Biochemist: A leucine among acidic neighbours marks the largely helical site on our target, anti-sigma F factor from Sphingomonadales.

The target sequence is: MAEPAVFSCAARLEEVERLAAHLRRCGAALHVDNVAMIDLELALVEAANNIVLHGYAGRGDGTIGLTVDRLGDVLIMELRDGGVPIPSSVLSAHLPPSLDAESGRGIAIIRSCIDEVGYSQEGGVNVLRLAKHLPKPPAA

The starting minibinder, 66 residues long, is: MRPLTKAQSNFFDRHSDGSFYDGFTADEIRKLLARIKKVAKYSEYYREVYEAIKDPLEEIIREKEQ

Predicted structure:
């Protein structure tokens, strides 16, 4: 019953493509439409880049975990890391661009691609939840 | 100056390949271009991607709409 699409990589920029490739495989298996897949990949790459650059300060000594799930017409990505948590004020709908120009720009990209952003900590592990509402199929 | 990551390079390669769009409608390609244009405001890399793919994708849109 538990068939989670759990995938992990080292927290390095060159490894982010492995997360993106995993997302593309999951999206195909979950029948995610073409336009939603673009938004999901853009958001994933920016989220992972933020974790590498700010959560781990660009060092390669941590990991990023990714799960991809579909609950009805909602595609949910969760990114897990053990780095420095993102302050909740940074995740608000009106992120200050001057906090860190690259960090604020990445969050703006995520917010432009994703419908719901959640952030929590579970036993010292940060969990970033990105939910995208998928278009309903006709005749459903 | 950050170097181009593999994820960024592969994103460009995939989206510059005309055959990638065989399963897209013209409207889906328009939405894709609009989304990349939107994020290009926040990223020099996606600005370069947008500039590289805009004209070829507009040609594909024209072909699909005939």
């Amino acid at each position: 019953m538990a068939e989670p699409a759990v995938f992990s990589c080292a927290a390095r920029l060159e490894e982010v493509e492995r997360l993106a490739a995993h997302l593309r495989r999951c999206g195909a298996a979950l029948h995610v439409d073409n336009v939603a897949m673009i938004d999901l990949e853009l958001a994933l790459v920016e989220a992972a880049n933020n974790i590498v650059l700010h959560g781990y300060a660009g060092r390669g000594d941590g990991t990023i975990g990714l799960t991809v799930d579909r609950l009805g017409d909602v595609l949910i990505m969760e990114l897990r890391d053990g780095g420095v948590p993102i302050p909740s004020s940074v995740l608000s709908a009106h992120l200050p661009p001057s906090l860190d120009a690259e960090s604020g720009r990445g969050i703006a990209i995520i917010r432009s691609c994703i419908d719901e952003v959640g952030y929590s900590q579970e036993g010292g592990v940060n969990v970033l939840r990105l939910a995208k509402h998928l278009p309903k199929p006709p005749a459903a | 100056m950050r170097p181009l990551t593999k994820a960024q390079s592969n994103f460009f390669d995939r989206h510059s390949d005309g055959s990638f769009y065989d399963g897209f409608t013209a409207d889906e390609i328009r939405k894709l271009l609009a989304r990349i244009k939107k994020v290009a405001k926040y990223s020099e890399y996606y600005r370069e991607v947008y500039e590289a793919i805009k004209d070829p994708l507009e040609e594909i849109i024209r072909e699909k709409e005939q």

Structural biologist: Every structure and outcome here is computed, and none has been tested experimentally.

Biochemist: Would one expect the binder substitutions R2K and V39L to weaken binding?

Structural biologist: No, comparable binding is expected, so the starting design stays. Leucine touches target L42 and I109 just as valine does, while binder position 2 loses its contact with target E102.

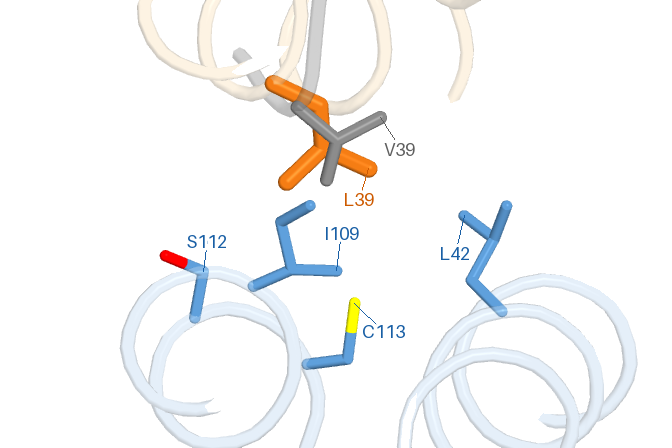
V39L is shown with the old side chain gray, the new one orange, and target L42, I109, S112 and C113 blue. Only one of the repeated predictions is pictured each time, with dashes for its possible hydrogen bonds; a bond that most other predictions lack is treated as absent in the text.

Biochemist: Suppose N10S is introduced. Is binding predicted to drop?

Structural biologist: No, it's predicted to rise, making this the best design so far. In the binder's first helix, the smaller serine keeps the hydrogen bond to target E17 but no longer rests against it. The contacts don't explain the gain.

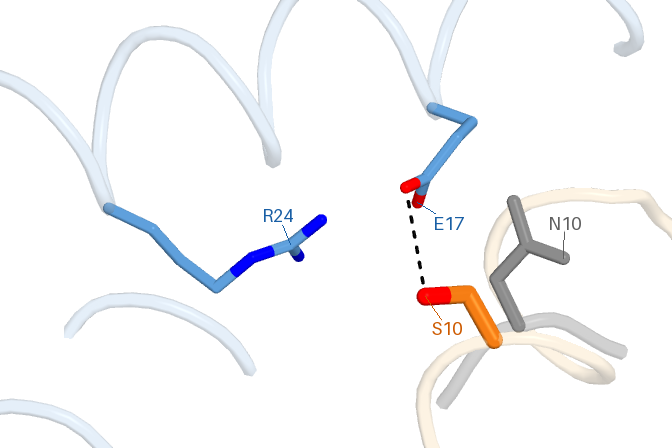
N10S is shown with target E17 and R24.

Biochemist: Do S9R and F11I compromise binding relative to the best design so far?

Structural biologist: Yes, severely, in the prediction. Neither residue at binder position 9 has a steady partner. Binder F11 lies against target L42, whereas the branched isoleucine meets target V45 instead. Losing the ring may matter, but this step doesn't isolate it.

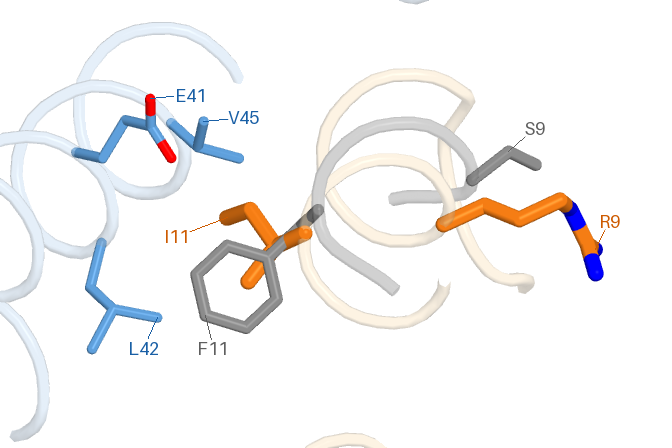
F11I and S9R are shown with target E41, L42 and V45.

Biochemist: Would F11I paired with K41Y make binding worse or better?

Structural biologist: Far worse, as modelled. Isoleucine reaches target L42 and V45, and tyrosine settles against target P97, which lysine only grazes. Both pairs share F11I, casting suspicion on it.

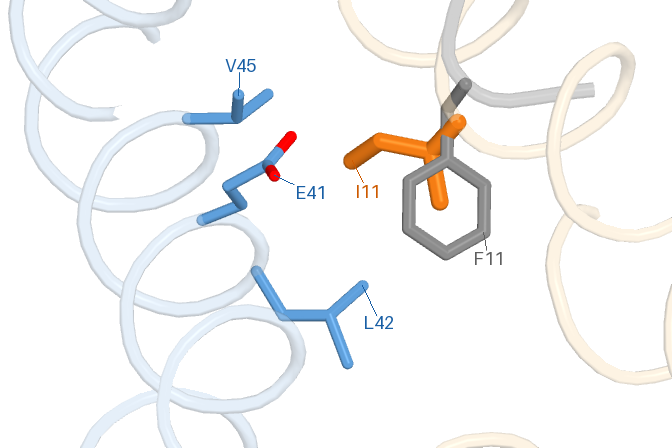
F11I is shown with target E41, L42 and V45.

Biochemist: How would you classify binding after Y42I: increased, decreased or unchanged?

Structural biologist: Greatly decreased, by prediction. In the binder's second helix, Y42 touches target P97, A108 and I109, and isoleucine loses the proline. This patch probably suits a broad aromatic ring better than a compact hydrocarbon.

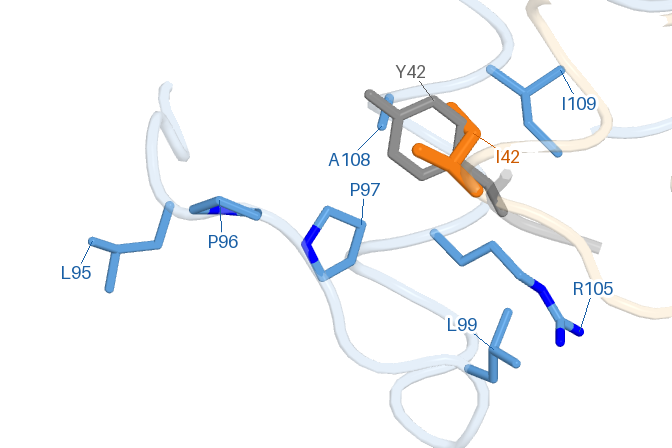
Y42I is shown with target P97, A108, I109 and their neighbours.

Biochemist: Is binding lower or higher after R14H and E28T?

Structural biologist: Predicted binding is much lower. Histidine loses binder R14's salt bridge to target E41 and hardly reaches target R24. Threonine only brushes target V35, where glutamate makes steady contact, and binder S10 loses its hydrogen bond. Either shortened side chain could be responsible.

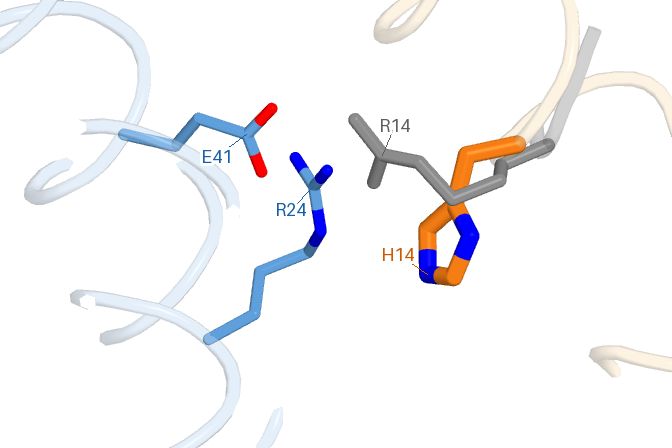
R14H is shown with target R24 and E41.

Biochemist: Is the variant with F24S and Y42W predicted to bind less well than the best design so far?

Structural biologist: Yes, it's predicted to bind far less well. Serine gives up the contact that F24, in a binder loop, makes with target N34. Tryptophan keeps target A108 and I109 and trades P97 for P96. This step alone can't apportion the loss.

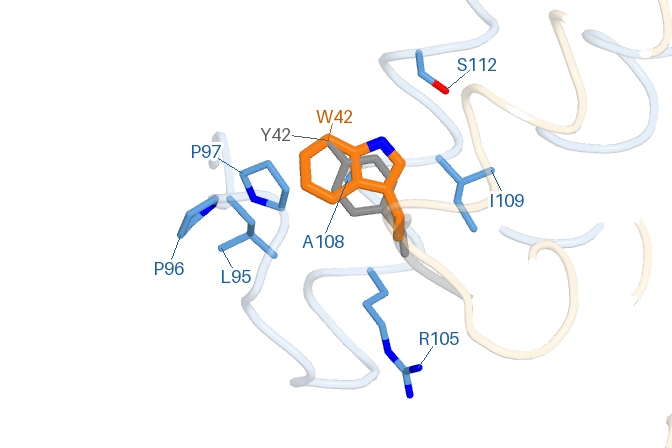
Y42W is shown with target residues including P96, P97, A108 and I109.

Biochemist: Assume Y42W comes with K41Q instead. Is binding predicted to drop?

Structural biologist: No, it's predicted to rise, and both substitutions carry forward. Tryptophan leaves target P97 and spreads across R105, A108, I109 and S112, while glutamine merely skims target L99. The larger ring plausibly helps, though the credit belongs to the pair. It also suggests F24S drives the previous loss.

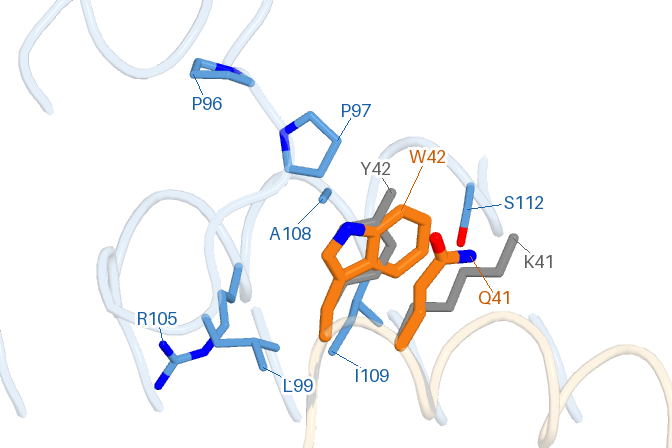
Y42W and K41Q are shown with target residues including L99, R105, A108, I109 and S112.

Biochemist: Do K31E and Y46Q compromise binding?

Structural biologist: Yes, predicted binding falls sharply. Beforehand, binder K31 touches target V35, and Y46, in the binder's third helix, covers target L42 and I109. The variant can't be placed reliably on the target, so its contacts are unknown. Lost aromatic cover and the charge reversal are both possible causes.

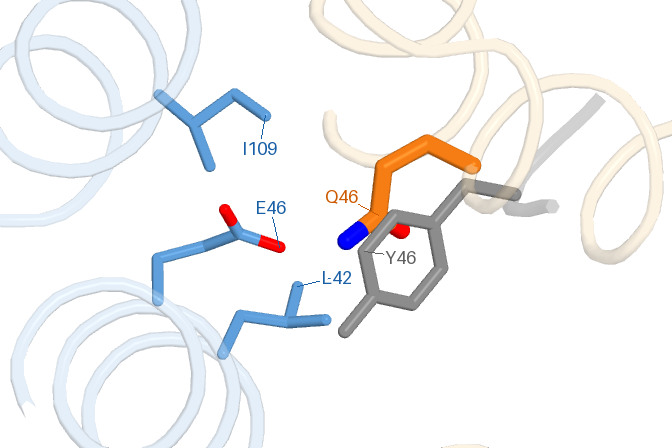
Y46Q is shown with target L42, E46 and I109.

Biochemist: Hypothetically, would R14E make binding worse or better?

Structural biologist: Much worse, as computed. Arginine forms a salt bridge with target E41 while sitting near the positive target R24. Glutamate reverses that, pairing with R24 but approaching the negative E41. I infer that the E41 bridge is the more valuable, consistent with the histidine variant.

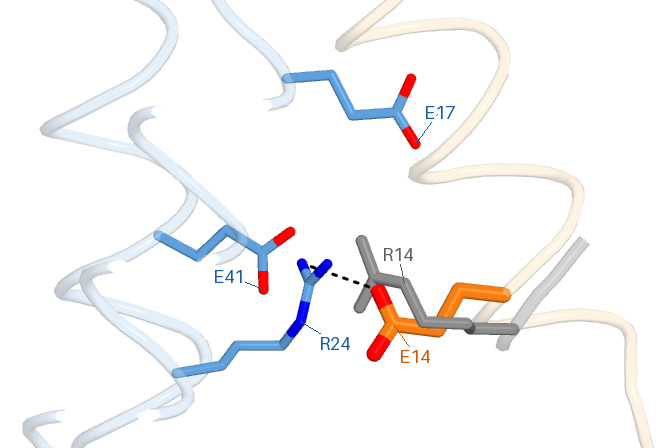
R14E is shown with target E17, R24 and E41.

Biochemist: With F24W and K38Q, is binding increased, decreased or unchanged?

Structural biologist: Increased, in the prediction, and both join the best design so far. Tryptophan keeps target N34 and also reaches I38, while binder I36 gains target L42. Glutamine has only a faint version of lysine's contact with target S112, and binder G23 loses a backbone hydrogen bond to target N34. Added hydrophobic contact may outweigh these losses, but neither substitution is isolated.

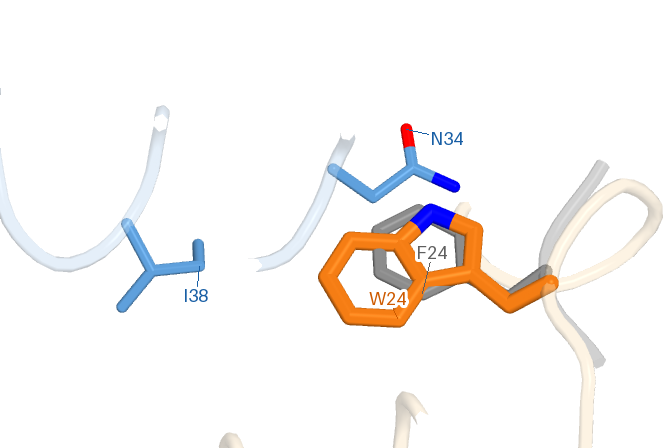
F24W is shown with target N34 and I38.

Biochemist: Is binding lower or higher after K6R and Y46F?

Structural biologist: Neither; it's predicted to be essentially the same, and the pair isn't kept. Arginine touches target E14 as lysine does, and phenylalanine still covers target L42 and I109. The tyrosine hydroxyl appears dispensable.

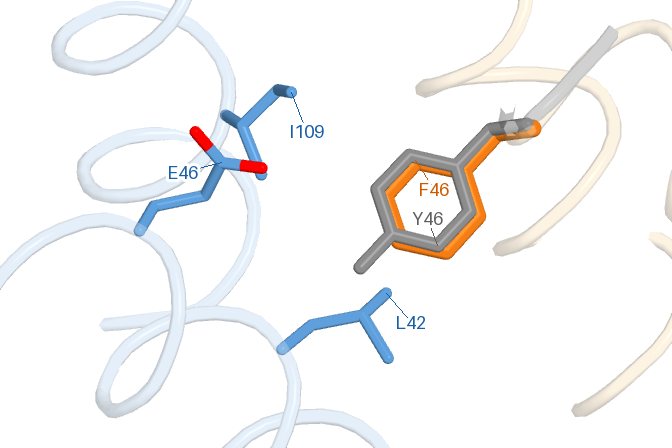
Y46F is shown with target L42, E46 and I109.

Biochemist: Would one expect F11I with R35K to bind less well than the best design so far?

Structural biologist: Yes, predicted binding is much weaker. Lysine preserves arginine's salt bridge to target D39 and hydrogen bond to the target S112 backbone. Isoleucine scarcely reaches target L42, and binder S10 and H15 lose target E17 and I38, respectively. That loosening of the first helix again suggests F11I, without clearing R35K.

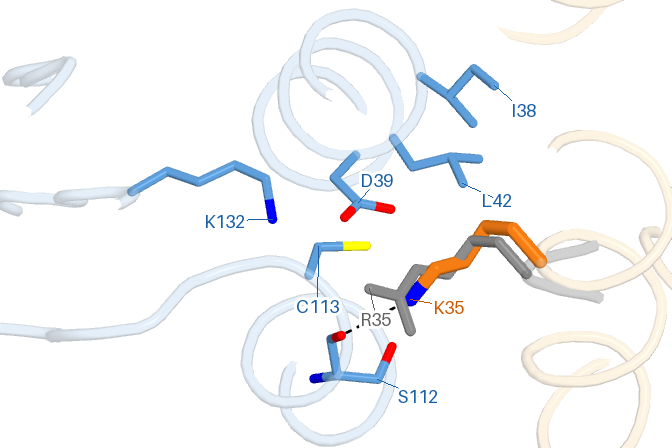
R35K is shown with target residues including D39, L42, S112 and C113.

Biochemist: Suppose S10D and W42Y are introduced. Is binding predicted to drop?

Structural biologist: Yes, it's predicted to drop. Aspartate replaces the hydrogen bond to target E17 with a close approach of like charges. Tyrosine keeps target A108 and I109 but loses R105 and S112, including the binder backbone's hydrogen bond to R105. Either could contribute.

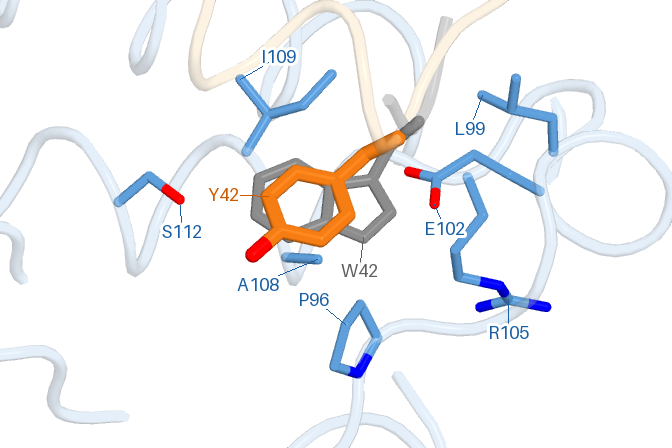
W42Y is shown with target residues including R105, A108, I109 and S112.

Biochemist: Does R35N compromise binding?

Structural biologist: Yes, heavily, as modelled. From the binder's second helix, arginine pairs with target D39, lies along L42 and C113, and bonds to the S112 backbone. Asparagine manages only a hydrogen bond to D39. Length and positive charge probably both help, despite target K132 nearby.

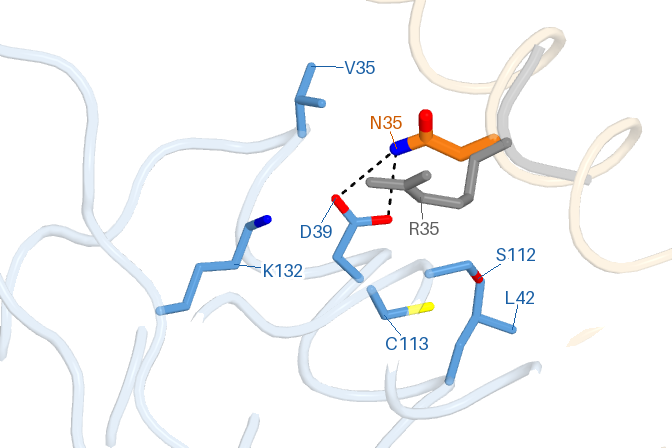
R35N is shown with target residues including D39, L42, S112, C113 and K132.

Biochemist: Would K6Y with W42E make binding worse or better?

Structural biologist: Far worse, by prediction. Tyrosine exchanges lysine's steady contact with target E14 for glancing ones with L13, E14 and E17. Glutamate still touches target R105, A108 and I109, but loses S112 and the backbone hydrogen bond. A carboxylate likely suits this partly nonpolar patch poorly, though K6Y may contribute.

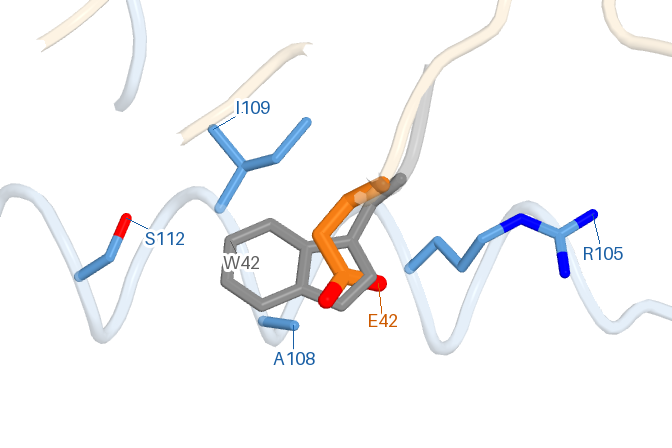
W42E is shown with target R105, A108, I109 and S112.

Biochemist: Which design is best overall?

Structural biologist: The one carrying N10S, F24W, K38Q, K41Q and Y42W. It is predicted to bind far better than the start, with a confidently modelled interface.

Its sequence is: MRPLTKAQSSFFDRHSDGSFYDGWTADEIRKLLARIKQVAQWSEYYREVYEAIKDPLEEIIREKEQ

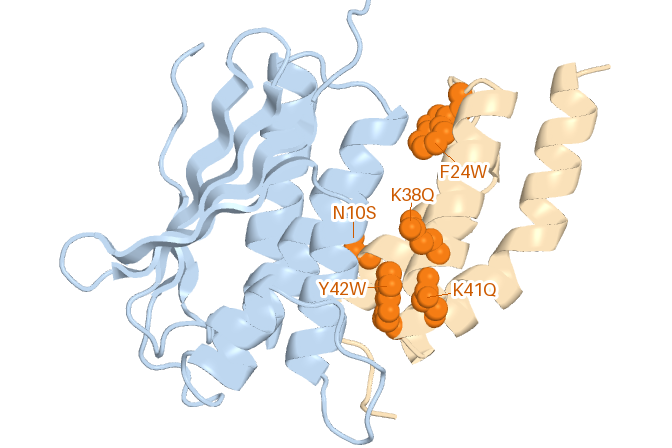
The whole final complex is shown with the target pale blue, the binder pale orange and the substituted side chains as orange spheres.

Biochemist: What does this target want from a binder?

Structural biologist: The predictions favor aromatic cover for the target's hydrophobic I38, L42 and I109. On the binder, that means phenylalanine at 11, tryptophan at 24 and 42, and tyrosine or phenylalanine at 46. Around these, they favor serine at binder position 10 facing target E17, and arginines at 14 and 35 pairing with target E41 and D39.

Single substitutions argue against glutamate at binder position 14, asparagine at 35 and isoleucine at 42. Less certainly, because they come in pairs, the predictions also disfavor isoleucine at 11, serine at 24, glutamine at 46, and acidic side chains at 10, 31 or 42.